The target is a DUF493 domain-containing protein from Verrucomicrobiota, and the sequence here may cover only one domain. Its binding site spans β-strands, neighbouring helices and the N-terminal loop.

Target sequence: MRELNQDELDQLFPAECHFKVICKDREGMEKDLNQSLEDIGLTGIVFQPRGRSAKGTYITFDLSMVVESHERMRAMDEAIRAVEGVRMLL

Starting binder, a 124-residue nanobody: EVQLVESGGGVVQPGGSLRLSCAASGFTLSDYSMYWYRQAAGIERELIAAINTNGFTYYVDSVKGRFTISRDNSENTMYLQMNSLRAEDTGLYYCARPARPGVSPSPPKGLLSWGQGTLVTVSS

Modelled complex:
Amino acid sequence: MRELNQDELDQLFPAECHFKVICKDREGMEKDLNQSLEDIGLTGIVFQPRGRSAKGTYITFDLSMVVESHERMRAMDEAIRAVEGVRMLL
Amino acid sequence: EVQLVESGGGVVQPGGSLRLSCAASGFTLSDYSMYWYRQAAGIERELIAAINTNGFTYYVDSVKGRFTISRDNSENTMYLQMNSLRAEDTGLYYCARPARPGVSPSPPKGLLSWGQGTLVTVSS
């Protein structure tokens, strides 16, 4: 296996992508996640809460959408990871 | 030439334990989020455990409390310690790495690099 170059990565898009965000179960978490995508120009697309950990420490949000390019996916990844409380993006 | 080589699979009785290894070459394992997937017969591969670059771990409910993901950066190797094994844990186990450091989208699957898998069979 070798690392994909930029052209090879771009050829995978447009693609339906699924984002799973594991984050602190805090007030305003969903709003902040949605705002992070609005800040990079993605409107009308919102995260769906899916459930809490058994101990209630973490909450999971899902987003499924067609992403137009690898560059767009990286921008979304960066925006989501920057939200206070995000622990893992899958 | 990125390579991931899983090992440690085998046949065990219910309640038994196995430790799977994922030996990485061609990249530094600690720079990436890393994943374990499993595939039962006739089912799509499913994520079961993940570890990010900061060491935060995630487990699906069906393995939480029984499986432990870890890594040894000096050996460039990731592990999955599997305890209290059950018949439903039978399947091929794969380690996976995303195409770029720090990026971990689920699809498209072409964004993940995979090993060849190691077979775990839990039977009485």

Residues are numbered sequentially along each chain, not by an antibody scheme. All structures and binding outcomes are computed predictions, not measurements.

At the start, the binder's CDR2 lies against target Ile22, Met88 and Leu90, while CDR3 reaches the strand around His18, the helix bearing Met73 and the N-terminus. Each candidate is built on and compared with the reference, the best design so far.

Swapping alanine 99 to arginine in CDR3 leaves the binder's predicted hold about as it was. Alanine only grazes target Leu9, whereas arginine lies against Glu3, Leu4 and Leu9 and hydrogen-bonds to the Leu4 backbone. The added contacts bring no clear benefit, and the swap is not kept.

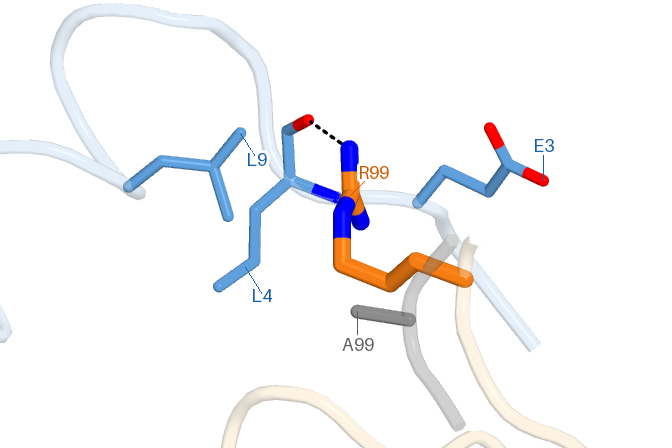
Alanine 99 to arginine beside target Glu3, Leu4 and Leu9, with the old side chain gray, the new one orange and target residues blue. In every panel, a dashed line is a polar contact in that particular model; the description keeps to bonds found in a majority of the models.

With alanine 50 to leucine in CDR2, predicted affinity decreases sharply. Alanine's methyl group sits against target Met88, and the leucine variant has no reliable bound pose. There is probably too little room for a larger side chain, and alanine stays.

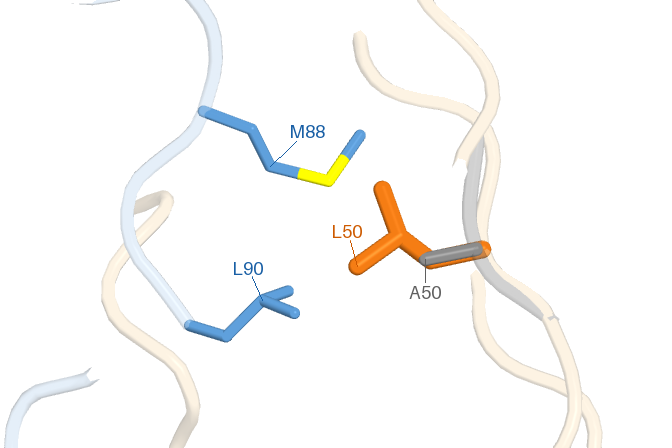
Alanine 50 to leucine, with the variant laid onto the earlier pose, near target Met88 and Leu90.

A candidate combining isoleucine 51 to valine and asparagine 52 to glutamine, both in CDR2, is predicted to be inferior to the reference. Ile51 only brushes target Met88, while Asn52 rests on it and hydrogen-bonds to the Arg87 backbone. The variant cannot be placed with confidence. Glutamine's extra length may spoil that bond, but either swap could be responsible.

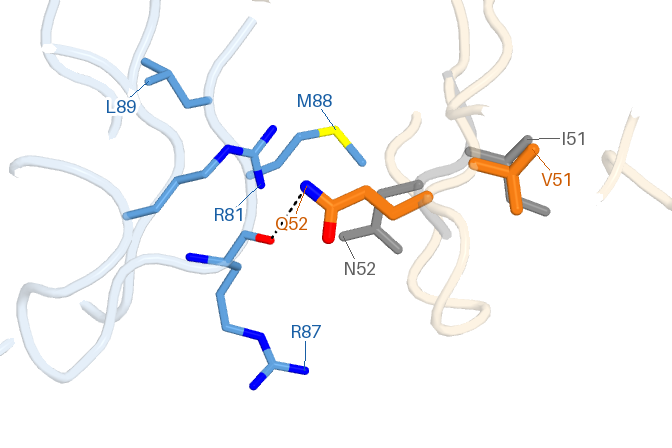
Isoleucine 51 to valine and asparagine 52 to glutamine near target Arg81, Arg87, Met88 and Leu89.

The arginine 97 to glutamate variant shows reduced binding in the prediction. Arg97, at the base of CDR3, forms a salt bridge with target Glu3. Reversing the charge plausibly turns attraction into repulsion, though there is no dependable pose to confirm it.

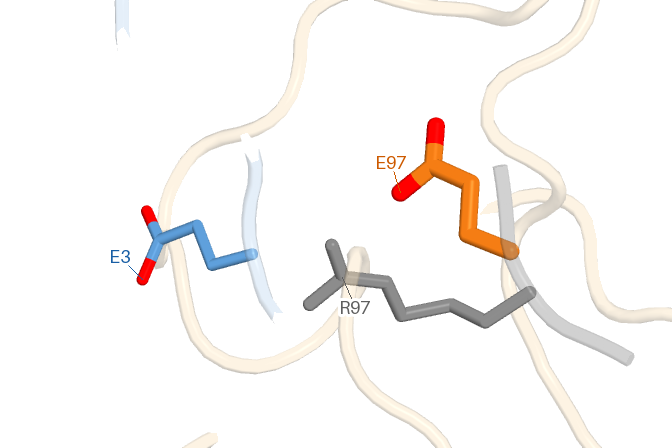
Arginine 97 to glutamate beside target Glu3.

Predicted binding holds with tyrosine 32 to leucine in CDR1 plus arginine 97 to tyrosine. Tyr32's faint contact and Arg97's salt bridge, both with target Glu3, disappear, and neither replacement steadily engages the target. Binder Arg100 gains a hydrogen bond to the target's Leu4 backbone, while binder Gly102 loses one to Arg81. The salt bridge thus looks dispensable in this setting, but the reference is unchanged.

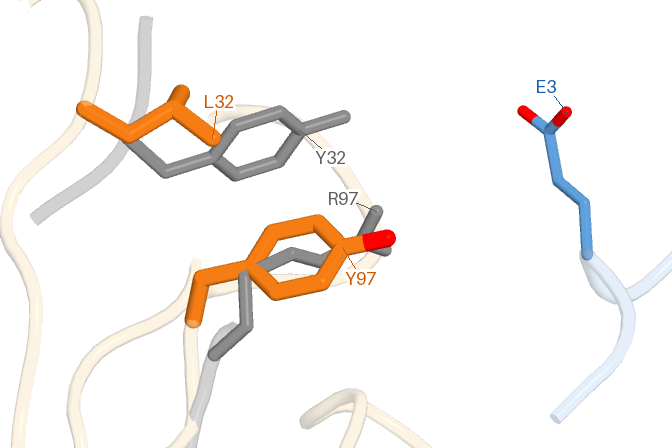
Tyrosine 32 to leucine and arginine 97 to tyrosine near target Glu3.

Changing valine 103 to glutamine in CDR3 leaves the modelled grip much the same. Valine skims target Met73, Asp77 and Arg81, whereas glutamine settles against Met73 and hydrogen-bonds to His70. The bond may only repay the cost of taking the amide out of water.

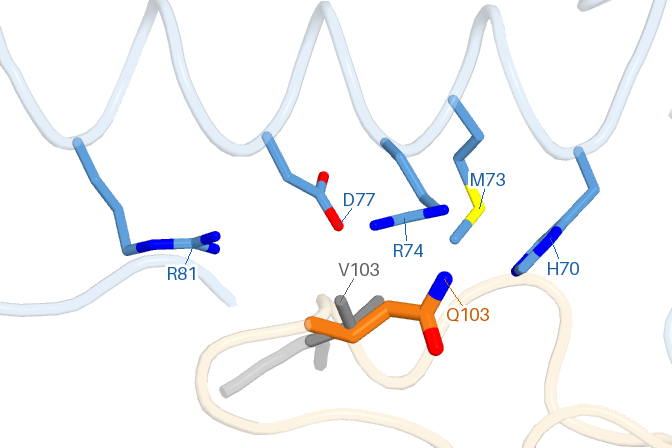
Valine 103 to glutamine among target His70, Met73, Arg74, Asp77 and Arg81.

Predicted affinity is maintained with valine 103 to tryptophan. The large ring covers target His70, Met73 and Arg74, but binder Leu111 loses its contact with Met73. Three quite different side chains fare alike here, suggesting a tolerant position, and valine stays.

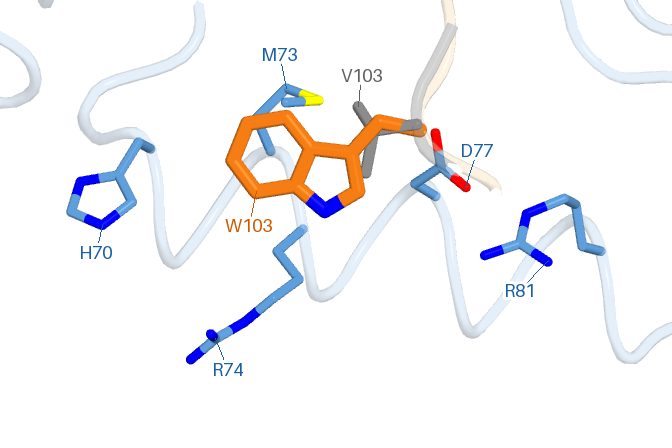
Valine 103 to tryptophan among target His70, Met73, Arg74, Asp77 and Arg81.

Set against the reference, isoleucine 51 to tyrosine in CDR2 with glycine 110 to methionine in CDR3 gives inferior computed binding. Ile51 hardly meets target Met88, Gly110 only grazes Leu4 and Leu12, and the variant's placement is uncertain. Added bulk could distort either loop, but the contacts do not explain the loss.

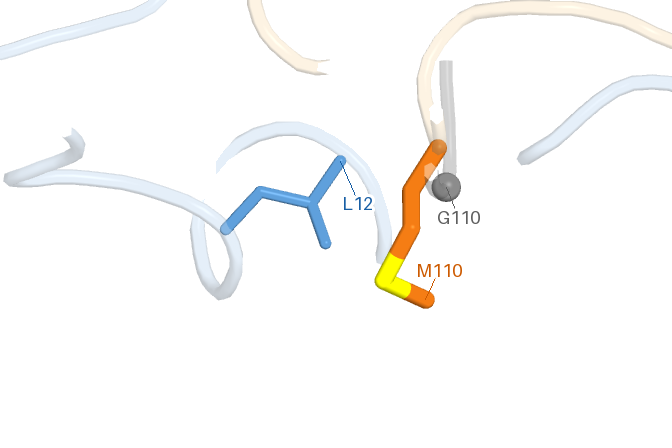
Glycine 110 to methionine beside target Leu12.

The candidate pairing alanine 99 to arginine with proline 107 to threonine, both in CDR3, shows improved predicted binding. Where alanine only brushed target Leu9, Arg99 presses against it, forms a salt bridge with Glu3 and hydrogen-bonds to the Leu4 backbone. Thr107 gives up proline's packing against target Cys17 and His18 and just reaches Met73. Elsewhere, binder Ser104 gains a hydrogen bond to the Leu90 backbone, while binder Tyr58 and Ser113 lose contact with Met88 and Met1, respectively.

Arg99 alone was neutral, so Thr107 makes the difference, whether independently or together with it. Removing proline's rigid ring may let the loop resettle. Both swaps enter the reference.

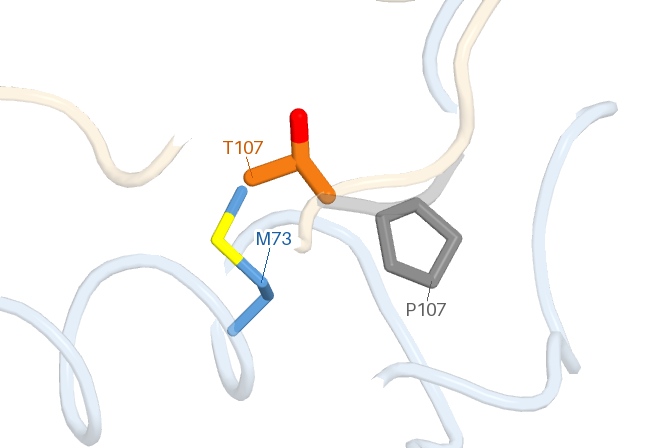
Proline 107 to threonine near target Met73, with the old binder laid onto the new pose.

Modelled binding holds with glycine 102 to serine in CDR3. Both residues make only glancing contact with target Asp77 and Arg81. Binder Arg99 loses its salt bridge to Glu3 at no evident cost, which suggests that this pairing contributes little. Glycine is retained.

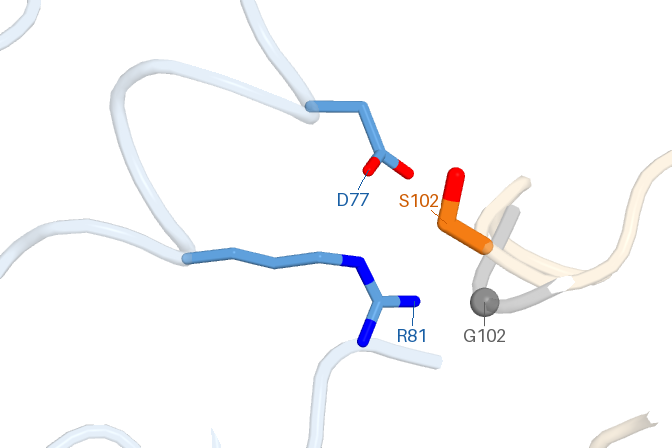
Glycine 102 to serine near target Asp77 and Arg81.

Alanine 50 to isoleucine together with arginine 97 to asparagine leaves the predicted hold far looser. In the reference, Ala50 nestles against target Met88 and Leu90 and Arg97 pairs with Glu3; no convincing pose emerges for the variant. Crowding at position 50 would fit the earlier leucine result, although the asparagine may also contribute.

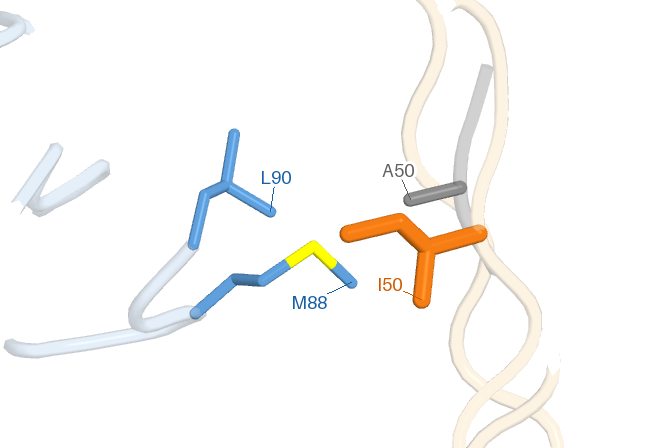
Alanine 50 to isoleucine beside target Met88 and Leu90.

The tyrosine 35 to isoleucine variant, altered in CDR1, maintains its computed affinity. Tyrosine leans on target Leu90, while the shorter isoleucine makes no lasting contact. Other binder residues around Leu90 may be enough to cover it. The swap is not carried forward.

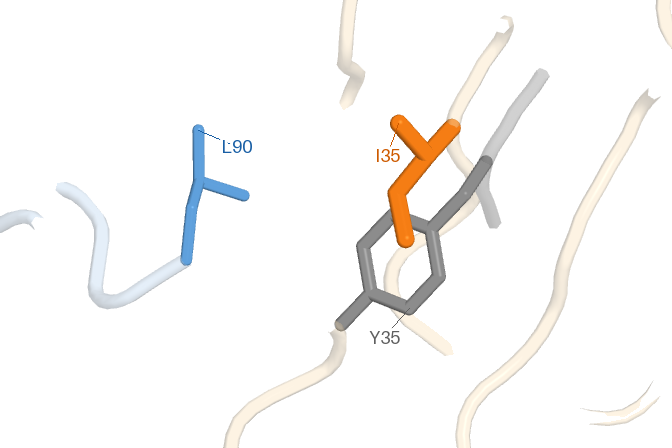
Tyrosine 35 to isoleucine beside target Leu90.

Compared with the reference, arginine 99 to proline with threonine 107 to alanine is predicted to bind less well. Pro99 still touches target Leu9 but cannot supply arginine's salt bridge to Glu3 or hydrogen bond to Leu4. Ala107 sits more closely against target Met73 than threonine did. Binder Ser104 loses its bond to the Leu90 backbone, although binder Glu1 gains one to the Met1 backbone. Lost polar contacts or an altered loop shape could explain the decline, and the swaps' effects cannot be separated.

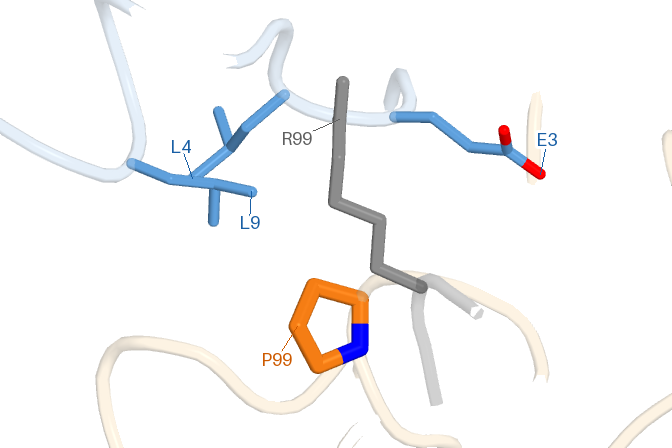
Arginine 99 to proline near target Glu3, Leu4 and Leu9.

The candidate with phenylalanine 56 to isoleucine in CDR2 and arginine 97 to asparagine shows greatly reduced predicted binding. Phe56 spreads across the target's Ile22, Tyr58, Arg87 and Met88, and Arg97 pairs with Glu3. The variant yields no trustworthy pose. Losing the broad aromatic face is a plausible cause, but Asn97 appears in both severely weakened double swaps and is never tested alone.

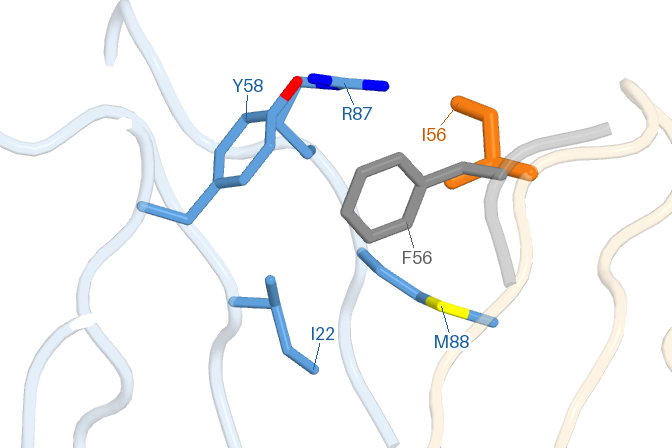
Phenylalanine 56 to isoleucine among target Ile22, Tyr58, Arg87 and Met88.

Predicted binding improves with serine 104 to glutamine in CDR3. Serine hydrogen-bonds to the target's Leu90 backbone and, through its own backbone, to Asp77. Glutamine fits against target Phe19, Leu89 and Leu90 while bonding to Asp77, so its longer stem and polar tip appear to suit a hydrophobic patch bordered by an acid.

Contacts with the target's N-terminal region also shift. Binder Arg99 moves its hydrogen bond from the Leu4 backbone to that of Arg2, and its packing from Leu9 to Leu4. Binder Arg100 takes up Leu9, and Arg97 loses its salt bridge. Gln104 joins the reference.

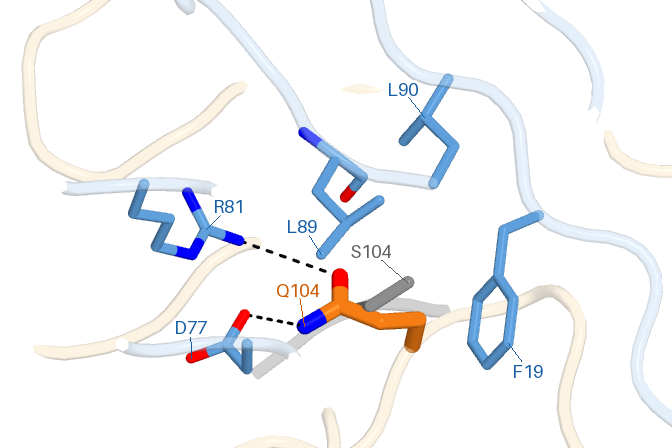
Serine 104 to glutamine among target Phe19, Asp77, Arg81, Leu89 and Leu90.

Swapping serine 106 to glycine in CDR3 tightens the predicted hold. In the reference, serine lies against target His18 and Phe19. Glycine instead makes a backbone-to-backbone hydrogen bond with His18, recovering one present in the starting design. Binder Thr107 gains packing against Cys17 and Phe19, while Leu111 loses contact with target Leu9. Glycine's small size and flexibility probably help the loop fit along the strand, and the swap is kept.

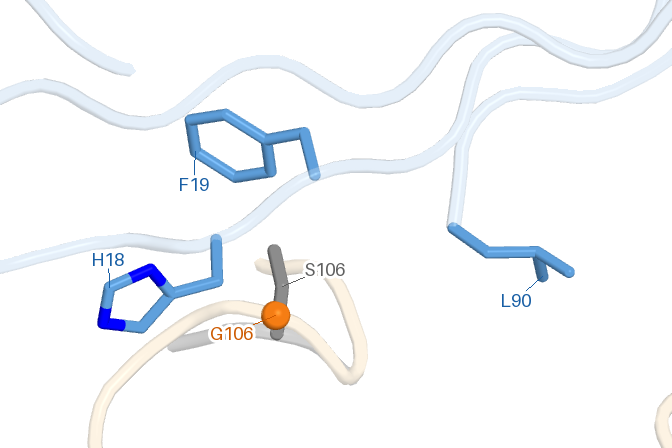
Serine 106 to glycine near target His18, Phe19 and Leu90.

The best design overall carries alanine 99 to arginine, serine 104 to glutamine, serine 106 to glycine and proline 107 to threonine. It is predicted to bind far better than the start, with moderate confidence in the modelled interface.

Final sequence: EVQLVESGGGVVQPGGSLRLSCAASGFTLSDYSMYWYRQAAGIERELIAAINTNGFTYYVDSVKGRFTISRDNSENTMYLQMNSLRAEDTGLYYCARPRRPGVQPGTPKGLLSWGQGTLVTVSS

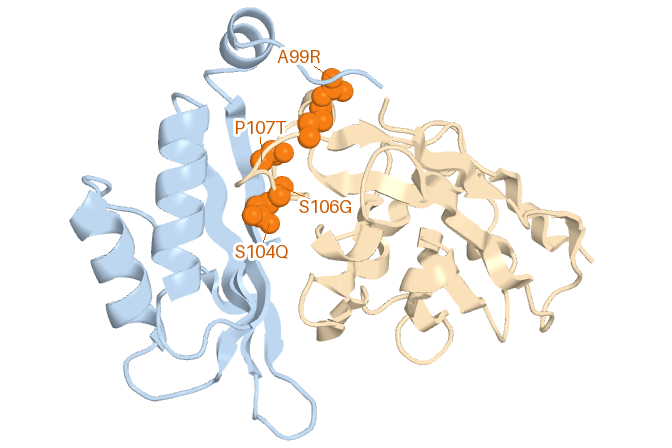
The final complex, with the target pale blue, the binder pale orange and side chains that differ from the start as orange spheres.

The predictions favor a binder whose CDR3 fits closely along the target's strands. That means glutamine at 104 to reach both the Phe19 patch and Asp77, glycine at 106 to pair with the His18 backbone, and threonine at 107, accompanied by arginine at 99 against the target's N-terminal loop. Nonpolar contacts complete the modelled interface: binder Leu111 covers target Leu12, Phe13 and Met73, while a small Ala50 and aromatic Phe56 and Tyr58 cover the patch formed by Ile22, Met88 and Leu90.

The predictions argue against bulk at binder position 50 and a negative charge at 97. Paired swaps also suggest caution with changes at 51, 52, 56 and 110, with asparagine at 97, and with Pro99 alongside Ala107. Positions 35, 102 and 103 tolerate the swaps tried but gain nothing, so extra contacts alone are no reason to expect tighter binding.